# An antibody Fv against S-adenosylmethionine decarboxylase

The target was a bacterial S-adenosylmethionine decarboxylase proenzyme, the precursor of an enzyme of polyamine synthesis.

Target sequence: MPRRRRLRGRVAATRPPSAPKRRHLGRHLLLDLYSCDRGVLSDVSAVEHVLVAAAKATGARVVDVVFHAFSPHGVSGVVVIAESHLSIHTWPEFRFASVDIFTCGTTVDPWKARAVLRRGFKAKRVEAQEIGRGAGPY

Starting Fv: VH: QVQLVQSGAEVKKPGASVKVSCKASGYSLTDLVINWVRQAPGQGLEWMGEIYIHVNEKYYDEKFQGRVTMTRDTSISTAYMELSRLRSDDTAVYYCARLTVRRYYGPAYWGQGTTVTVSS VL: DIQMTQSPSFLSASVGDRVTITCRASQSIELFVAWYQQKPEKAPKRLIYKASKLASGVPSRFSGSGSGTEFTLTISSLQPEDFATYYCQQQAIGPLTFGQGTKLEIK

Computed backbone of the complex, before any changes:
Amino acid sequence: MPRRRRLRGRVAATRPPSAPKRRHLGRHLLLDLYSCDRGVLSDVSAVEHVLVAAAKATGARVVDVVFHAFSPHGVSGVVVIAESHLSIHTWPEFRFASVDIFTCGTTVDPWKARAVLRRGFKAKRVEAQEIGRGAGPY
Amino acid sequence: QVQLVQSGAEVKKPGASVKVSCKASGYSLTDLVINWVRQAPGQGLEWMGEIYIHVNEKYYDEKFQGRVTMTRDTSISTAYMELSRLRSDDTAVYYCARLTVRRYYGPAYWGQGTTVTVSS
Amino acid sequence: DIQMTQSPSFLSASVGDRVTITCRASQSIELFVAWYQQKPEKAPKRLIYKASKLASGVPSRFSGSGSGTEFTLTISSLQPEDFATYYCQQQAIGPLTFGQGTKLEIK
């Protein structure tokens, strides 16, 4: 049986720590949204609305979207942006959503999505963690 | 029945401001995106901007940046577009519309239009 | 900003004719174009979205095609109620610009 890991959560009040001197190809912002509005999490059109707005708030150009409502619960979706993507899965039964934002380059700020996601899903608690991806050498 | 109903016609002097309302009925607000589009007499359609009603995010055409403000009041299902420092070439019919082509937003709808006349 | 250029600006045709209107984008917008019909003193009505998808309630004589930078709207057999002005709109990159319009008149 897989072990359940409890992730240590906090809402960042400040900018994330500076990246190490080694360069990464991309930045991966992982967001866990707790105590969300169940109605919004269940509605595929509402989930798309929030995630597209969040993508645009980062300064990204939206290229395409794919969203799917599952039976009996949940929505999964991806917003493809010119420099990578955002993705989401919702658990309306737990009032929880998992969002990841992968960005490349320097013109997109994934942290600007956090406020839009919090407002859109009416989350009472947001936990965020940024991970560097693709550290060299290659 | 789904409708977008706009405020009535307005006559303004150059330099004034106008605020047009757009009331949404029969819509879920959680996926509503309102676009504002204008049409000068005898001319084509001109996109002004959009507002994501639920999350209150706005995006304007650069030519209107600094003169246009798009707002909403979710308690009465109403969007607003305010244009300041009016000029005679702002004379147009102003439309609110749901224009999205995304599969989950349903069909497109246009308000009936609001005529704004700017004359000295 | 993406410029959308329609041709022709004016078109004269008879009932029963096949009509084609072209829209060109200044850069690739993939499939993110919509087509609208507008009659005098009326709000526009969406005909086509995502380049080729027919909107609900729109007659099958309307069709759209194209991708990238060049798009067409076709009316296969023109009816009296089809005399109107037609607009394309790109929906890929804000500002979501319209073409200048094509007025379709009775010959």

The site centred on a helix running through Ser45, His49, Ala53 and Lys56. On one side lay a second helix bearing Val116, Arg119 and Gly120, and on the other, Arg61 and a strand from Val63 to Phe67.

Binder residues are marked HC (heavy chain) or LC (light chain), and unmarked residues are the target's. Numbering is sequential along each chain. All structures were computed, and each effect came from comparing predicted interfaces, with nothing measured.

## The rim of the interface

The first mutant, HC N56G+K58E+V101T, ranked far below the starting design, which remained the incumbent. None of the original side chains held a steady target contact, yet the mutant could not be placed with confidence. The contacts did not explain this.

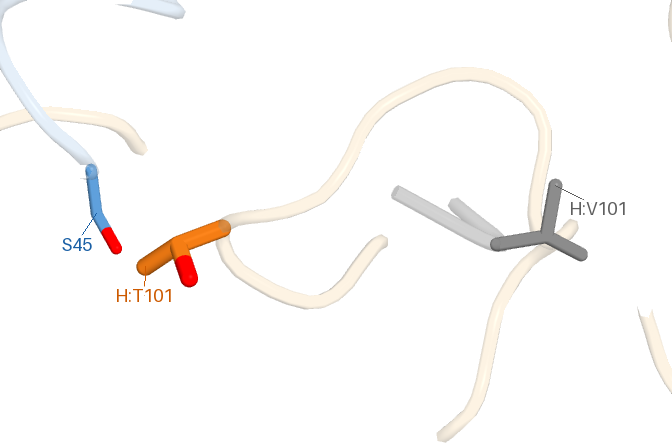
HC V101T on the earlier pose near Ser45, with the old side chain gray, the new one orange and the target blue. Throughout, dashed lines are the polar contacts of just the one model drawn; only those that persist from model to model count as bonds in the text.

HC I53L+Y105S with LC E30I was predicted to be strongly deleterious. HC Ile53, HC Tyr105 and LC Glu30 had only grazed His49, Ser45 and Val63, respectively, which hardly accounted for the loss of a reliable pose.

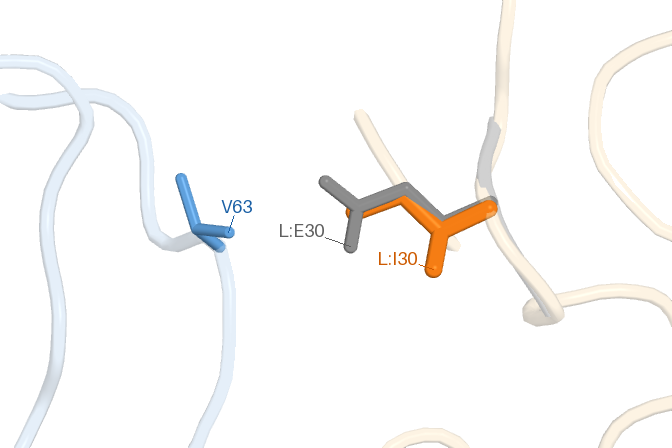
LC E30I on the earlier pose, beside Val63.

## The heavy-chain loops across the helices and strand

HC I53L+R102W+Y104F was expected to hurt badly. In CDR-H3, HC Arg102 had lain against Glu48 and Val52, while HC Tyr104 hydrogen-bonded to the Phe67 backbone. No dependable pose emerged, perhaps because tryptophan was too bulky or because phenylalanine lacked the hydroxyl.

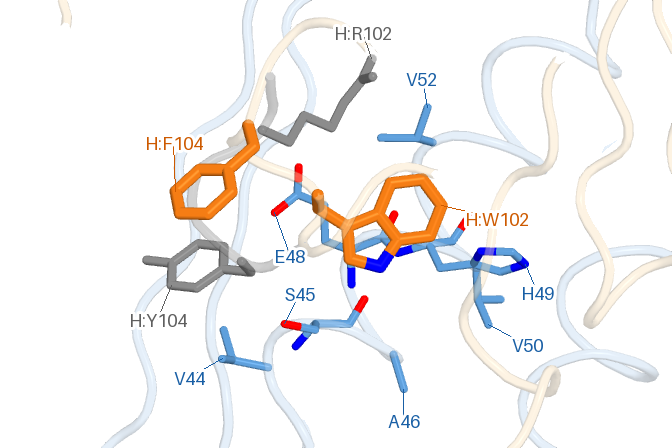
HC R102W+Y104F on the earlier pose, near Glu48, His49 and Val52.

HC V33L+V55K+Y104A ranked far lower. HC Val33 had merely brushed His49, but HC Val55 in CDR-H2 had nestled among His49, Val50 and Val116, its backbone bonded to Arg119. A long, charged lysine plausibly suited that niche poorly, and alanine could not reach Phe67, though the new contacts were too uncertain to read.

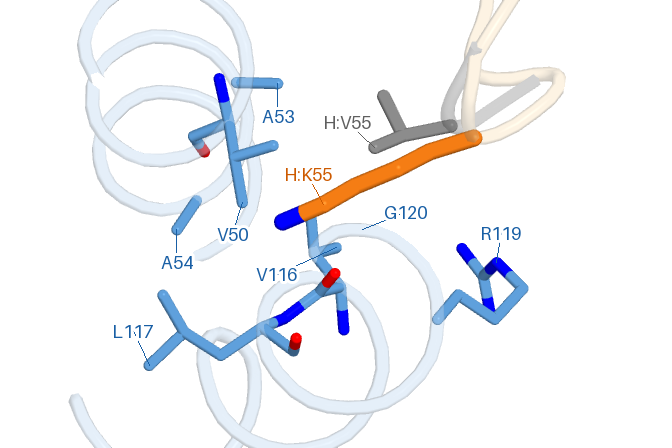
HC V55K on the earlier pose, among Val50, Val116 and Arg119.

HC D31S+Y104R+Y105L was expected to reduce affinity sharply. HC Asp31 had rested on Ser45, with HC Tyr105 just reaching it. Disturbing these along with the bond from HC Tyr104 to the strand may have been why the Fv found no clear placement.

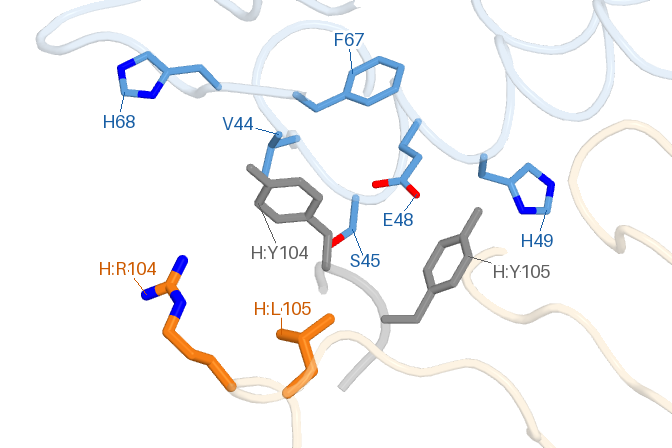
HC Y104R+Y105L on the earlier pose, near Ser45, Glu48 and Phe67.

For HC Y52Q+H54T+R102N, the predicted effect was severely deleterious. HC Tyr52 had spanned His49, Val52, Ala53 and Lys56, while HC His54 met His49 and Gly120 and bonded to the latter's backbone. The pose became uncertain, and losing both rings while shortening HC Arg102 probably left too little to cover the helix.

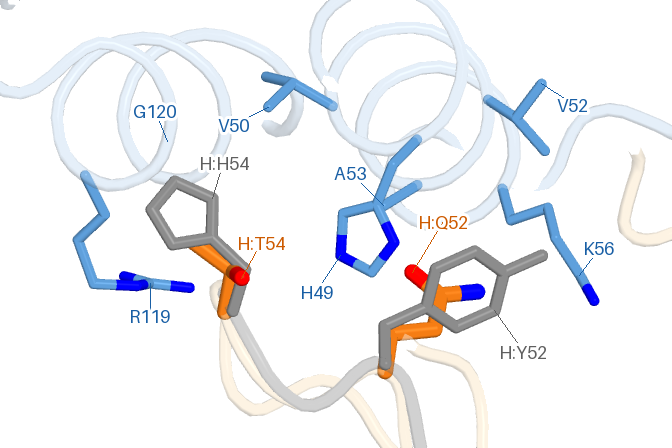
HC Y52Q+H54T on the earlier pose, with His49, Lys56 and Gly120.

HC H54G+Y104S with LC I93L ranked lower. HC Gly54 bonded to His49 through its backbone but gave up the ring's contacts, HC Ser104 held nothing steadily, and LC Leu93 met Arg61 as isoleucine had. HC Tyr105 gained packing and a hydrogen bond with Glu48, apparently too little compensation.

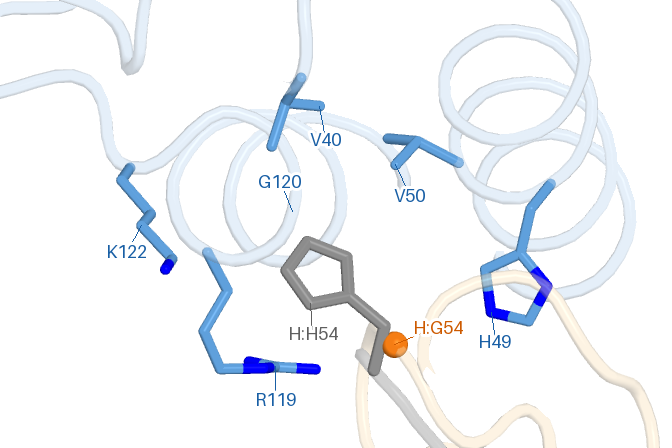
HC H54G beside His49 and Gly120.

## Along the central helix, from Ser45 to Ala57

HC D31W+E57F with LC F32K was expected to hurt. The pose shifted, with HC Trp31 covering Val40, Ala46 and His49 and making a backbone bond to His49. HC Phe57 lay on Ala53, Lys56 and Ala57, abandoning the glutamate's Val116 contact and Arg119 salt bridge, and HC Tyr59 lost Lys56. LC Lys32 traded packing against Val63 for a bond to its backbone. The losses may have outweighed the new aromatic contacts.

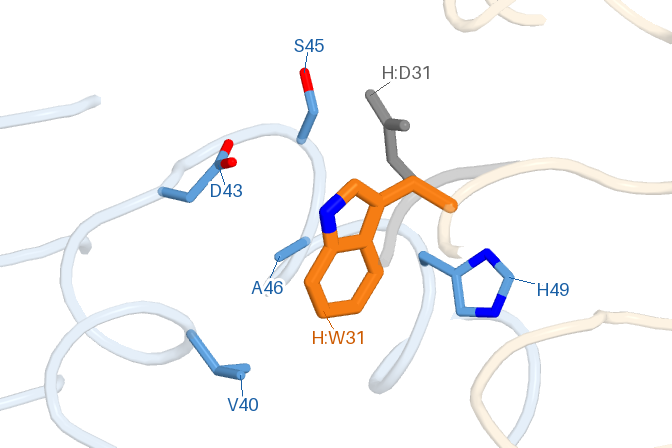
HC D31W near Val40, Ala46 and His49.

HC D31Y+E57L+V101T was expected to enhance affinity greatly and became the incumbent. HC Tyr31 kept the Ser45 contact, extended over Ala46 and His49, and bonded to His49 through its backbone. HC Leu57 left Val116 and Arg119 for Ala53, a natural nonpolar partner, while HC Thr101 skimmed Glu48. HC His54 also gained a backbone bond to His49, and HC Tyr52 lost Val52. Better enclosure of His49 seemed a likely cause, though no single mutation could be credited.

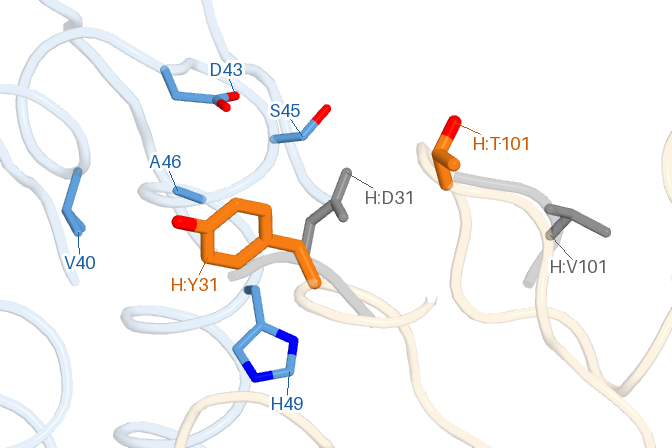
HC D31Y+V101T with Ser45, Ala46 and His49.

## CDR-H2 and the flanking loops

Against this incumbent, HC Y52H+Y59W with LC F32R ranked far lower. Both heavy-chain tyrosines had leaned on Lys56, and LC Phe32 on Val63. Resizing the rings or putting a charge beside that valine could have spoiled the fit, but there was no trustworthy pose to check.

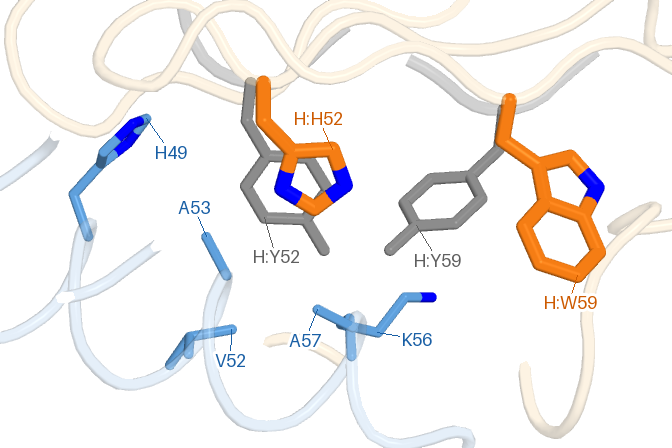
HC Y52H+Y59W on the earlier pose, around Ala53 and Lys56.

HC V55W+Y59K with LC I93Q was predicted to be highly deleterious, and its placement was unresolved. Tryptophan probably overfilled the valine's space by His49 and Val116, while HC Lys59 would have faced the like charge of Lys56. LC Ile93 had been only lightly in touch with Arg61.

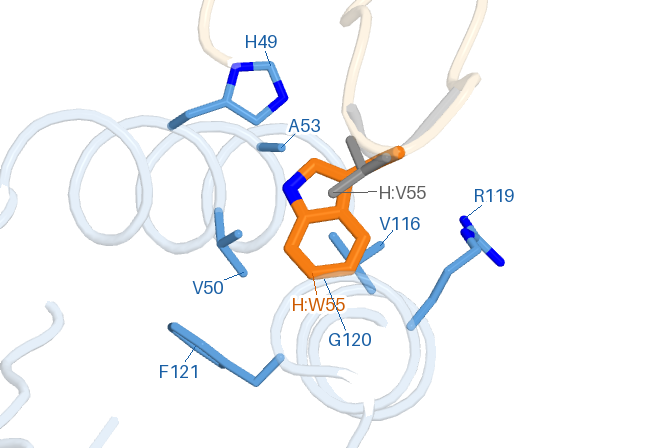
HC V55W on the earlier pose, near His49, Val116 and Arg119.

HC Y31S+V55L+Y104S was expected to reduce affinity substantially. Small serines presumably could not replace HC Tyr31 over Ala46 and His49, or HC Tyr104, which now sat on Val52. Leucine may also have crowded the HC Val55 niche, although the modelled arrangement was unreliable.

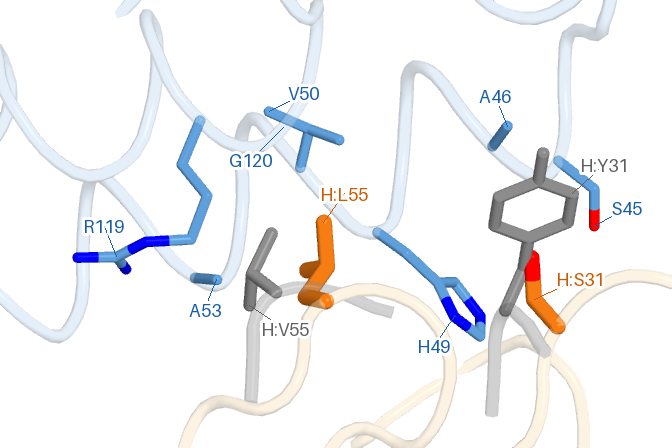
HC Y31S+V55L with Ala46, His49 and Val50.

## CDR-H3 between helix and strand

HC Y31S+T101V+R102F ranked far lower and gave no convincing pose. It removed the HC Tyr31 ring, the threonine beside Glu48 and the hydrogen bond that HC Arg102 now made to the Phe67 backbone. Since the previous mutant also carried HC Y31S, the missing ring was a reasonable suspect.

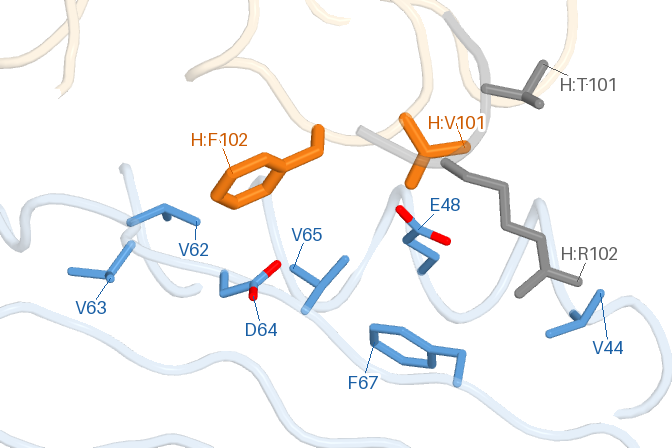
HC T101V+R102F on the earlier pose, near Glu48, Val65 and Phe67.

HC Y31P+I53M+R102K was expected to hurt considerably. Proline removed the same ring and may have distorted CDR-H1, and lysine might not have reached Phe67 as arginine did. HC Ile53 had scarcely met His49. No new contacts could be assigned with confidence.

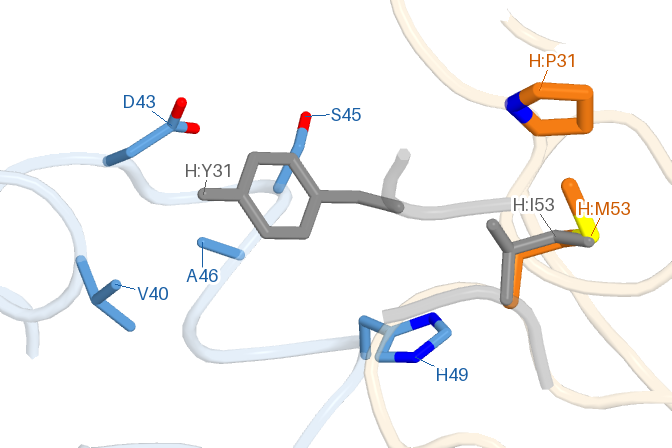
HC Y31P+I53M on the earlier pose, beside Ser45, Ala46 and His49.

HC V33I+R102L+G106K was predicted to be beneficial and was carried forward. HC Leu102 exchanged the Phe67 hydrogen bond for packing against Val52, and HC Tyr52 lost Lys56. HC positions 33 and 106 had no steady contact before or after. The hydrophobic pairing of leucine with valine offered the simplest explanation, though indirect help from the other mutations remained possible.

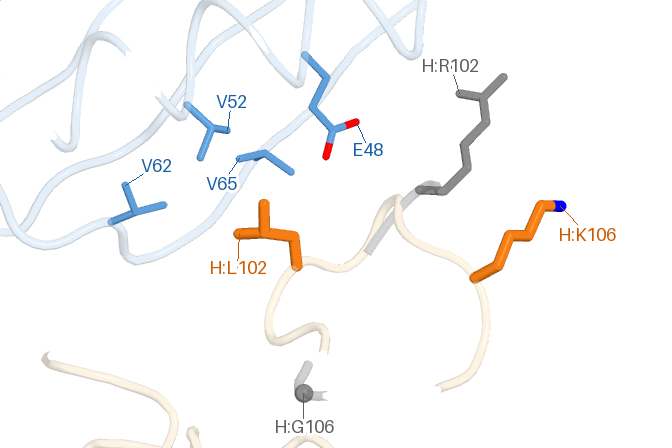
HC R102L+G106K near Glu48, Val52 and Val65, with the old binder laid onto the new pose.

## Around His49 and Arg61

HC Y52T+V55L with LC I93Q ranked far below the new incumbent. HC Tyr52 had covered His49 and Ala53, HC Val55 had made backbone bonds to His49 and Arg119, and LC Ile93 had rested against Arg61. The mutant had no well-defined pose, again suggesting that CDR-H2 needed closely matched shapes.

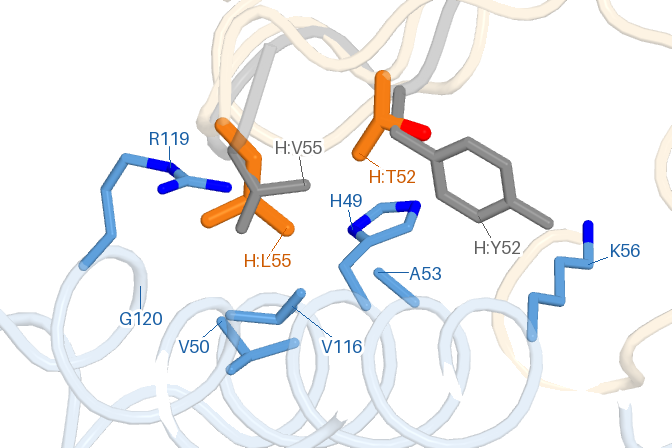
HC Y52T+V55L with His49, Val50, Ala53 and Arg119.

HC H54G+Y105L with LC E30G was expected to reduce affinity. HC Gly54 kept the backbone bond to His49 but lost the ring's packing and the Gly120 bond, and HC Val55 no longer packed against His49. LC Gly30 forfeited a salt bridge to Arg61, while HC position 105 had no steady contact either way. Either glycine could have been responsible.

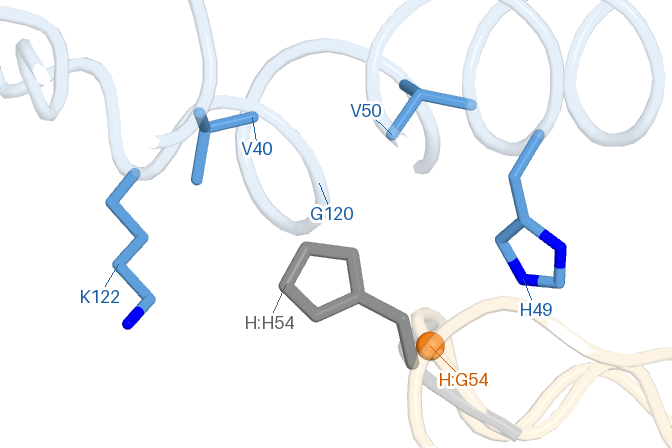
HC H54G near His49, Val50 and Gly120.

## The interface as a whole

The best design carried HC D31Y+V33I+E57L+V101T+R102L+G106K with an unchanged LC. It ranked far higher than the start, and its interface was confidently predicted.

Final Fv: VH: QVQLVQSGAEVKKPGASVKVSCKASGYSLTYLIINWVRQAPGQGLEWMGEIYIHVNLKYYDEKFQGRVTMTRDTSISTAYMELSRLRSDDTAVYYCARLTTLRYYKPAYWGQGTTVTVSS VL: DIQMTQSPSFLSASVGDRVTITCRASQSIELFVAWYQQKPEKAPKRLIYKASKLASGVPSRFSGSGSGTEFTLTISSLQPEDFATYYCQQQAIGPLTFGQGTKLEIK

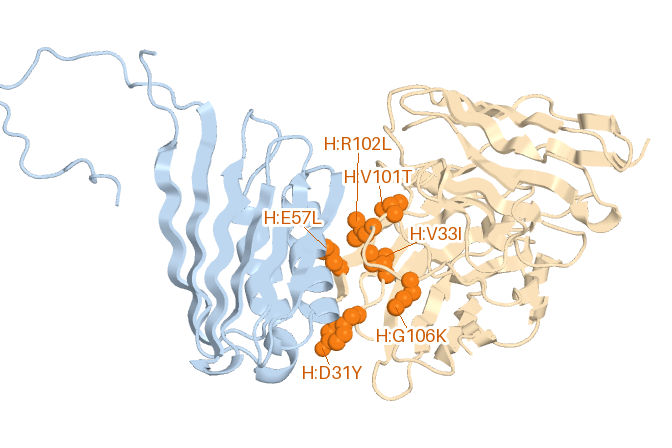
The final complex, with the target pale blue, the binder pale orange and side chains that differ from the start as orange spheres.

The predictions favored a binder that surrounded His49 with rings and backbone hydrogen bonds. That core comprised HC Tyr31, HC Tyr52, HC His54, which also bonded to Gly120, and the compact HC Val55. Moderate aliphatic side chains, HC Leu57 on Ala53 and HC Leu102 on Val52, appeared to suit the helix's nonpolar face. At the edges, HC Tyr59 and HC Tyr104 lay against Lys56 and Glu48, LC Phe32 covered Val63, and LC Glu30 and LC Ile93 held Arg61 by charge and packing.

Because mutations always came in threes, these preferences were inferences. The predictions disfavored mutants that replaced the rings at HC 52, 54, 59 or 104, enlarged HC Val55, put serine or proline at HC 31, placed an aromatic at HC 102, or brought a positive charge to LC 32.